Side-chain swaps in a nanobody against the RelE toxin

The target is the addiction module toxin RelE from the Bacteroidota/Chlorobiota group: MGHGRKPLYFHPSCEKDYKALSDDVQADAGYNLDLVQQGKAPEVSFGPLHSLGSGVMELRLDEDTDTYRVVYVAKFSEAVFVLDAFKKKSPTGSRFPKNITERIRQRYEQARRMNEQLSK

The starting nanobody, numbered sequentially along its chain: QVQLVESGGGSVQAGGSLRLSCAASGSISSFKTVGWYRQAPGKQRELVAAILAGEFIEYADFVKGRFTISRDNAKNTVYLQMNSLKPEDTAVYYCKASKTISLYFPSEYDYWGQGTQVTVSS

Folding the sequences together gives this model.
Amino acid sequence: MGHGRKPLYFHPSCEKDYKALSDDVQADAGYNLDLVQQGKAPEVSFGPLHSLGSGVMELRLDEDTDTYRVVYVAKFSEAVFVLDAFKKKSPTGSRFPKNITERIRQRYEQARRMNEQLSK
Amino acid sequence: QVQLVESGGGSVQAGGSLRLSCAASGSISSFKTVGWYRQAPGKQRELVAAILAGEFIEYADFVKGRFTISRDNAKNTVYLQMNSLKPEDTAVYYCKASKTISLYFPSEYDYWGQGTQVTVSS
Repeated sequence: MGHGRKPLYFHPSCEKDYKALSDDVQADAGYNLDLVQQGKAPEVSFGPLHSLGSGVMELRLDEDTDTYRVVYVAKFSEAVFVLDAFKKKSPTGSRFPKNITERIRQRYEQARRMNEQLSK
Repeated sequence: QVQLVESGGGSVQAGGSLRLSCAASGSISSFKTVGWYRQAPGKQRELVAAILAGEFIEYADFVKGRFTISRDNAKNTVYLQMNSLKPEDTAVYYCKASKTISLYFPSEYDYWGQGTQVTVSS
């Protein structure tokens, strides 16, 4: 009972960006990330981002007229890792800007290596 | 519990260097995060530099290559080498050790030193 819940780790650069989001967006994201930590599905819209790394997922969050993305990976053994959190300029656009996809790929590899260190 | 004691602060002219040390009363190798924060009068405490999960280093943007964090596990000590100091670096510098990987969210497993003053005059 209660021992299957993974810790939540934010990539350091992501943690700063996440903390800069509004309190309501942080609370909504935090609630859904807590479900993911328990091995449960988020209650908001979510989906895979396969091209950015194996097991990379996104939460799709709304506040008023603004749309946000929280990018995470939950398949690693030691933690759920949050890789990015940002406001999306076009809620209907399917692609992220290249600078965002490149930084997510870098952070994914860093999280993968950090997970290996934490498992030791 | 672990106790952290900072030293090496003081007054220096702009362009100068200081090396801060943080001596721990217990093993720092058991902590997931060790790092340095600073607080200037009237401002919030802010990250300067941290070592995460033993080898991942994060620097605040304002550091811009001027500071270097390091650790010596055998001496249970964390260092901050500060070069090319500016008056804007004037602050109390705090050492932190934590059993979590969070840099910006407080935790009950965060341990803080009492701080050491750094004053940079123009």

All structures and effects of swaps described here are computed, not measured.

Trial 1. Q: In the starting design, the initial reference, binder Tyr104 and Phe105 in CDR3 hydrogen-bond through their backbone to target Glu15, and together cover it and target Phe10, Lys16, Tyr18 and Lys19. Does Y104R+F105R reduce predicted affinity?

A: Yes, it reduces it, and the reference stays. The binder can no longer be placed reliably. Two arginines probably lose the aromatic packing and bring positive charge near the target's lysines.

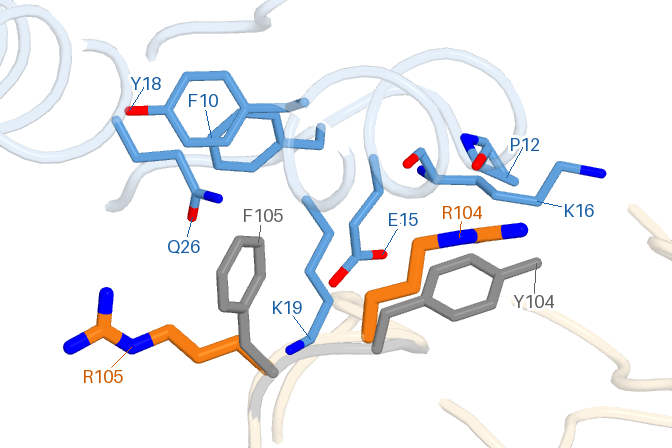
Y104R+F105R is overlaid on the reference pose near target Glu15, Lys16, Tyr18 and Lys19, with old side chains gray, new ones orange and target residues blue. Only one of the repeated predictions is pictured each time, with dashes for its possible hydrogen bonds; the description keeps to bonds found in a majority of the models.

Trial 2. Q: Binder Ile101 in CDR3 rests against target Tyr9 and Leu118. Is I101L a gain, a loss or neutral for predicted binding?

A: A gain, and it becomes the reference. Leu101 keeps both partners and reaches target Met114. Binder Tyr104 adds a backbone hydrogen bond to target Lys19, while binder Phe105 leaves target Phe10. Leucine branches farther from the backbone, which may fit this hydrophobic patch better.

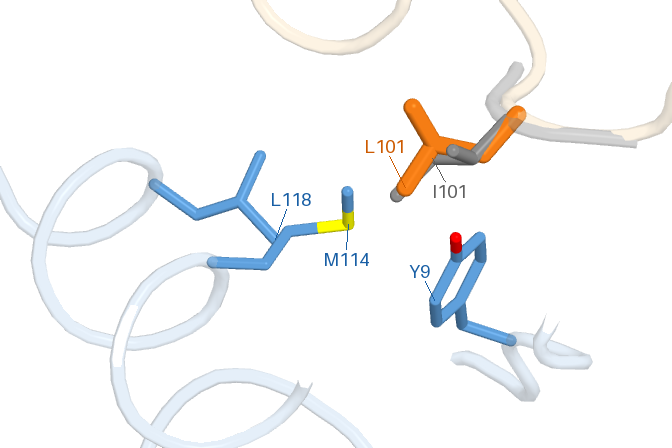
I101L is shown with target Tyr9, Met114 and Leu118.

Trial 3. Q: Binder Pro106 in CDR3 makes no lasting contact with the target. Would P106V be expected to bind any differently from the reference?

A: Yes, far more weakly, so proline stays. Valine makes no lasting contact either, so contacts do not explain the result. Proline's rigid ring may hold the neighbouring loop residues in position.

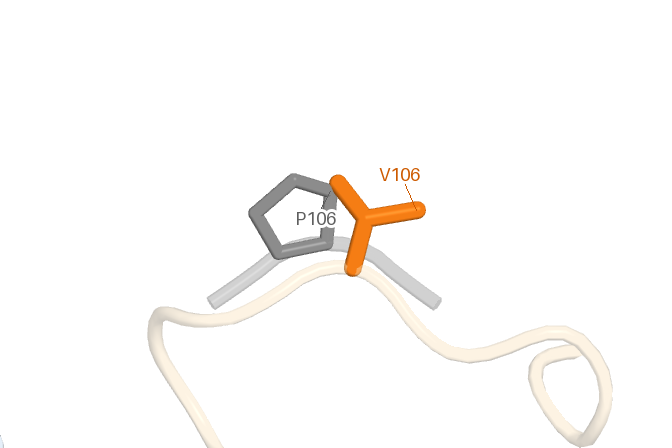
P106V is shown with no target residue close enough to draw.

Trial 4. Q: Binder Leu101 touches target Tyr9, Met114 and Leu118. Is L101M bad news for predicted binding?

A: No, it is roughly neutral news, and the reference keeps leucine. Methionine retains target Tyr9 and Leu118 but not Met114, and binder Phe105 loses its backbone bond to target Glu15. A flexible hydrophobic chain of similar size seems an adequate substitute.

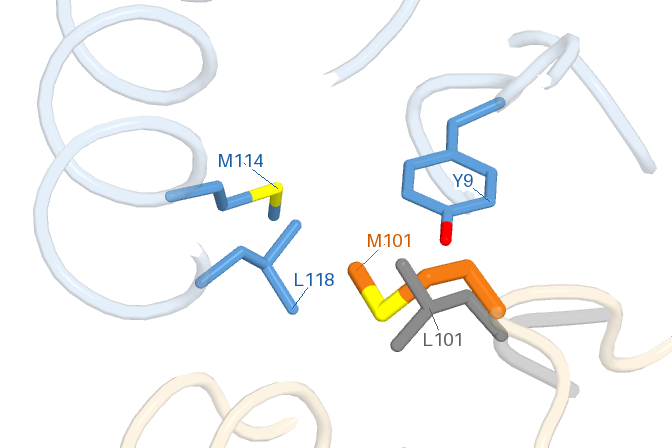
L101M is shown with target Tyr9, Met114 and Leu118.

Trial 5. Q: Binder Leu101 sits on that same patch, while binder Tyr104 lies against target Glu15 and Lys16, with backbone hydrogen bonds to Glu15 and Lys19. What is the predicted outcome of L101I+Y104L?

A: Greatly impaired binding, and neither swap is kept. No dependable pose emerges. The starting design forms an interface with Ile101, so suspicion falls on Y104L, perhaps because leucine cannot replace the ring's broad surface.

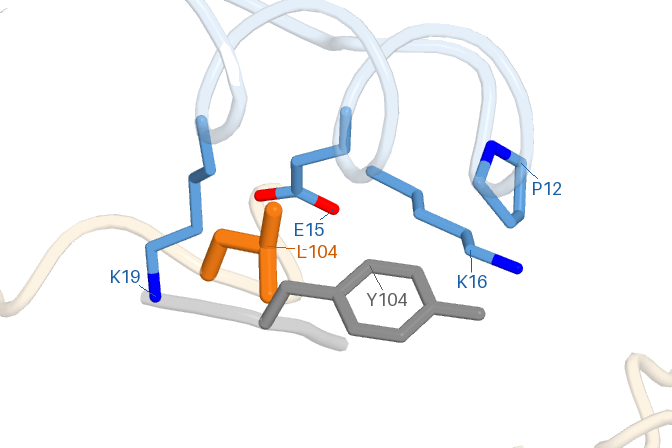
Y104L is shown with target Pro12, Glu15, Lys16 and Lys19.

Trial 6. Q: In CDR2, binder Ala53 only grazes target Met114, Gln117 and Leu118, and binder Glu58 touches target Pro12. Does A53L+E58W reduce predicted affinity?

A: No, it raises it, and both swaps enter the reference. Leu53 settles against the helical residues that alanine only grazes, and Trp58 covers target His11 and Pro12. The larger side chains probably bury more nonpolar surface, though their contributions cannot be separated.

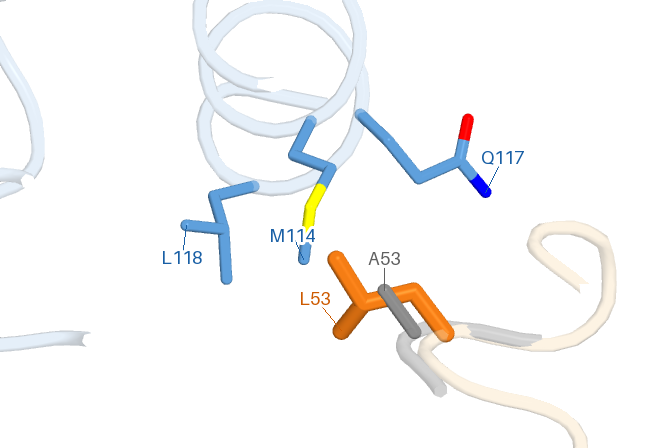
A53L is shown with target Met114, Gln117 and Leu118.

Trial 7. Q: Binder Leu53 leans on target Met114, Gln117 and Leu118. Binder Phe105 meets target Glu15 and Lys19, with a backbone bond to Glu15. Is L53G+F105S a predicted gain, a loss or neutral?

A: A large loss, so the reference stands. The binder's placement becomes uncertain. Stripping hydrophobic bulk from two loops probably removes too much packing, and glycine may also loosen CDR2.

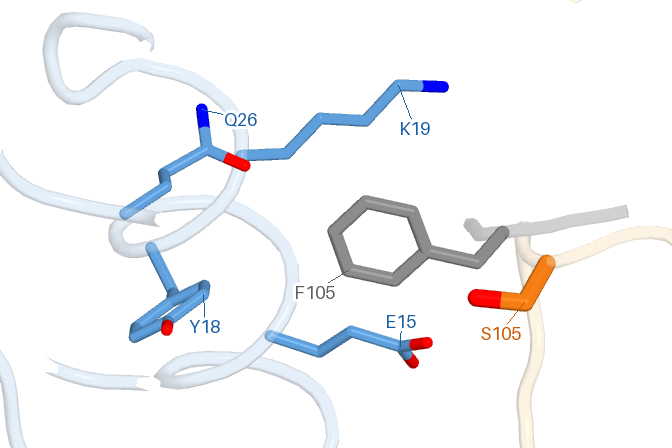
F105S is overlaid on the reference pose near target Glu15, Tyr18, Lys19 and Gln26.

Trial 8. Q: In CDR2, binder Leu52 touches target Met114, and binder Phe56 lies against target Arg113 and Met114. Would L52I+F56I be expected to bind any differently from the reference?

A: Yes, far more weakly, and it is set aside. Ile52 only brushes target Tyr9, Pro12 and Met114, while Ile56 keeps Met114 and trades target Arg113 for Gln110. Binder Glu55 gains a hydrogen bond to target Gln117 and binder Phe105 regains target Phe10, but binder Tyr104 loses its bond to target Lys19. The isoleucines may follow the target's helix less closely.

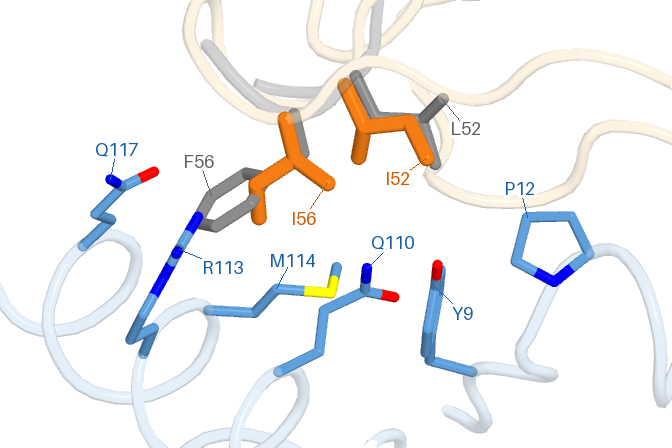
L52I+F56I is shown with target Tyr9, Pro12, Gln110, Arg113 and Met114.

Trial 9. Q: Binder Ser102 in CDR3 hydrogen-bonds to target Glu15. Is S102R bad news for binding?

A: No, good news: predicted binding rises, and Arg102 joins the reference. It loses the hydrogen bond and hardly meets Glu15, so contacts do not explain the gain. Longer-range attraction between their opposite charges is one possibility.

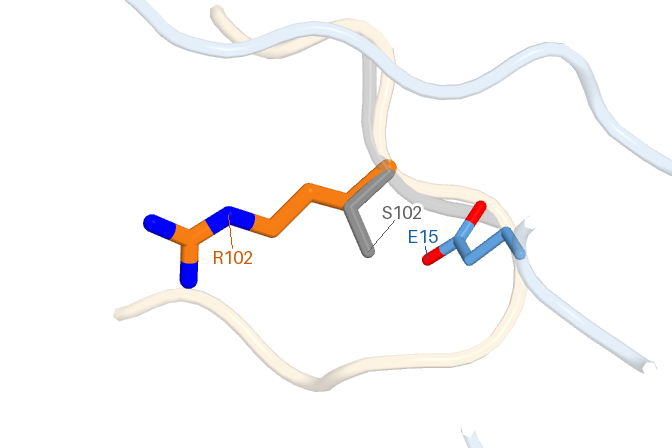
S102R is shown with target Glu15.

Trial 10. Q: Binder Phe105 now nestles against target Glu15, Tyr18 and Lys19, its backbone bonded to Glu15. What is the predicted outcome of F105L?

A: Impaired binding, so phenylalanine stays. Leucine keeps the backbone bond and the contacts with Glu15 and Lys19 but misses Tyr18. Hydrophobicity alone seems insufficient without the ring's reach.

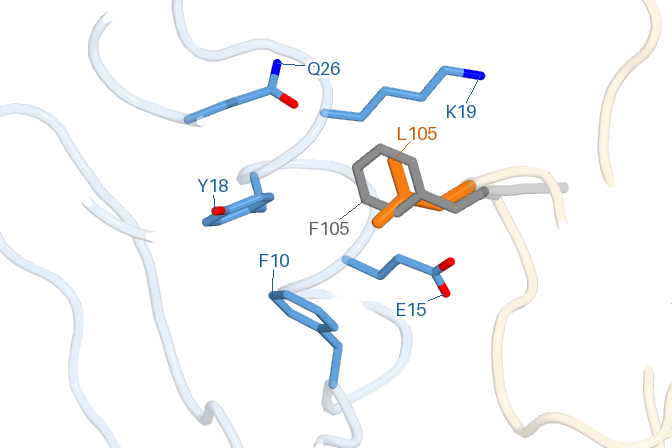
F105L is shown with target Phe10, Glu15, Tyr18 and Lys19.

Trial 11. Q: Binder Phe56 now spans target Arg113, Met114 and Gln117. Does F56Y reduce predicted affinity?

A: Yes, it reduces it sharply, and the reference is unchanged. Tyrosine keeps Met114 and hydrogen-bonds to Gln117, but no longer packs against Arg113 or Gln117. The added hydroxyl may displace the ring, at a cost the new bond does not repay.

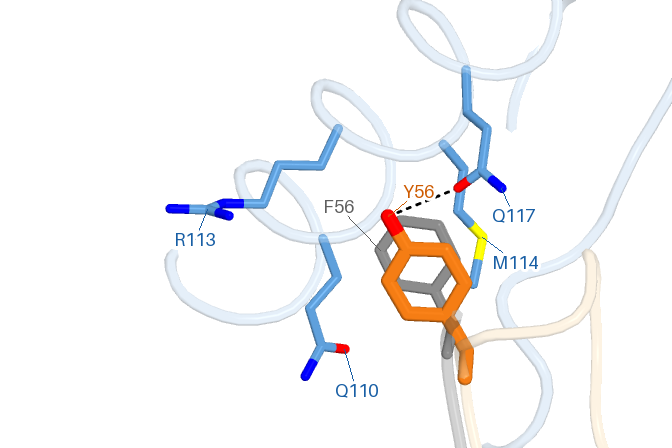
F56Y is shown with target Gln110, Arg113, Met114 and Gln117.

Trial 12. Q: Binder Phe56 covers that same stretch of helix, and binder Trp58 covers target His11, Pro12 and Ser13. Is F56V+W58F a predicted gain, a loss or neutral?

A: A large loss, and both swaps are dropped. Val56 reaches only target Met114, Phe58 exchanges target Ser13 for Gln110, and binder Phe105 loses target Tyr18. The smaller side chains probably cover the surface less well, though either could be responsible.

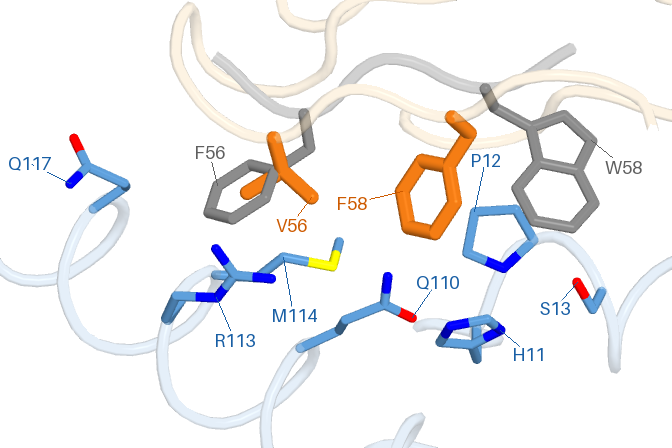
F56V+W58F is shown with target His11, Pro12, Ser13, Gln110, Arg113, Met114 and Gln117.

Trial 13. Q: Binder Trp58 rests on target His11, Pro12 and Ser13, and binder Leu101 now on target Tyr9 alone. Would W58E+L101I, which restores two starting residues, be expected to bind any differently?

A: Yes, more weakly, so the reference holds. Ile101 keeps Tyr9, and Glu58 keeps Pro12 and hydrogen-bonds to Ser13 but loses His11. Binder Leu52 gains target Pro12, binder Glu55 bonds to target Gln117, and binder Asp61 forms a salt bridge with target Lys16. Polar contacts compete with water and may not make up for the fit of tryptophan and leucine.

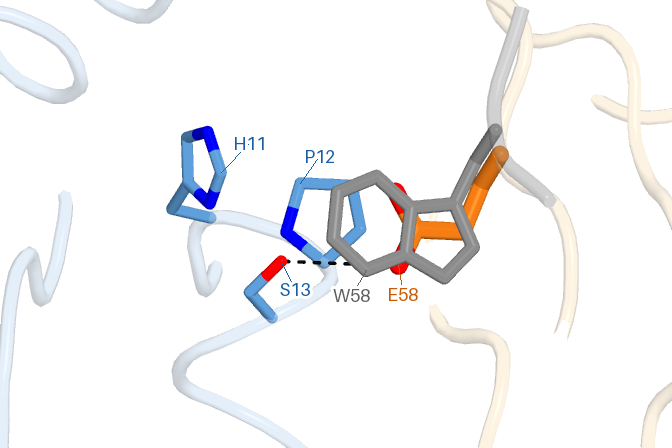
W58E is shown with target His11, Pro12 and Ser13.

Trial 14. Q: Binder Phe56 contacts target Arg113, Met114 and Gln117, while binder Tyr104 engages target Glu15, Lys16 and Lys19. Is F56L+Y104K bad news for binding?

A: Yes, predicted binding suffers badly, and the reference stays. No trustworthy arrangement of the complex is found. Losing a ring on each target helix probably weakens packing, and the target's lysines may repel binder Lys104.

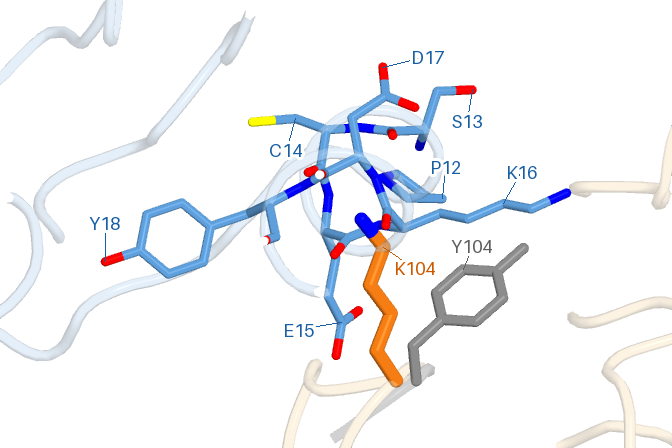
Y104K is overlaid on the reference pose near target Pro12, Glu15, Lys16 and Asp17.

Trial 15. Q: Binder Leu53 sits against target Met114, Gln117 and Leu118, and binder Leu101 against target Tyr9. What is the predicted outcome of L53A+L101I?

A: Greatly impaired binding, so both leucines stay. The binder has no reliable placement. The leucines may jointly secure one hydrophobic patch, but the starting design forms an interface with Ala53 and Ile101, so the effect probably depends on the surrounding sequence.

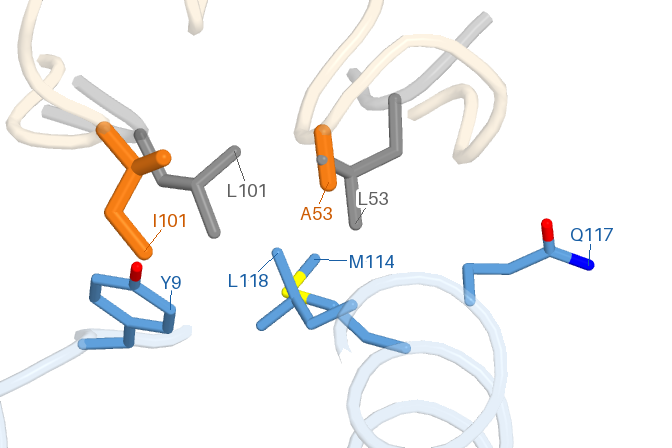
L53A+L101I is shown with target Tyr9, Met114, Gln117 and Leu118.

The best design overall is the reference from trial 9, carrying A53L+E58W+I101L+S102R. Its interface is modelled with confidence, and its predicted binding is far better than the starting design's.

Its sequence is: QVQLVESGGGSVQAGGSLRLSCAASGSISSFKTVGWYRQAPGKQRELVAAILLGEFIWYADFVKGRFTISRDNAKNTVYLQMNSLKPEDTAVYYCKASKTLRLYFPSEYDYWGQGTQVTVSS

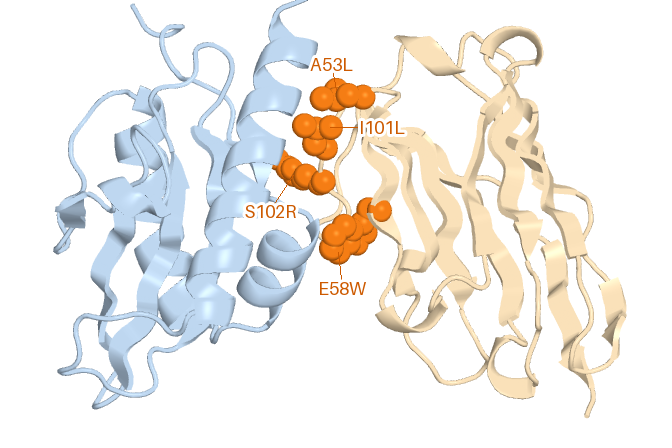
The whole final complex shows the target in pale blue and the binder in pale orange, with side chains that differ from the start as orange spheres.

The predictions favor a binder that lays aromatic and hydrophobic side chains across two target regions, Tyr9 to Lys19 and Arg113 to Leu118. In CDR3, the backbone of binder Leu103, Tyr104 and Phe105 hydrogen-bonds to target Glu15, while the rings at 104 and 105 cover target Lys16, Tyr18 and Lys19. Binder position 101 suits leucine, or about equally methionine, against target Tyr9. Arginine is favored over serine at 102, and proline over valine at 106, despite little or no direct contact.

In CDR2, the predictions favor binder Leu53 against target Met114, Gln117 and Leu118, together with binder Trp58 over target His11, Pro12 and Ser13, though neither is tested alone. Binder position 56 calls for phenylalanine along target Arg113, Met114 and Gln117, where even tyrosine is costly. The predictions disfavor shrinking these side chains, replacing the CDR3 rings with positive charges, and trading close packing for extra polar bonds.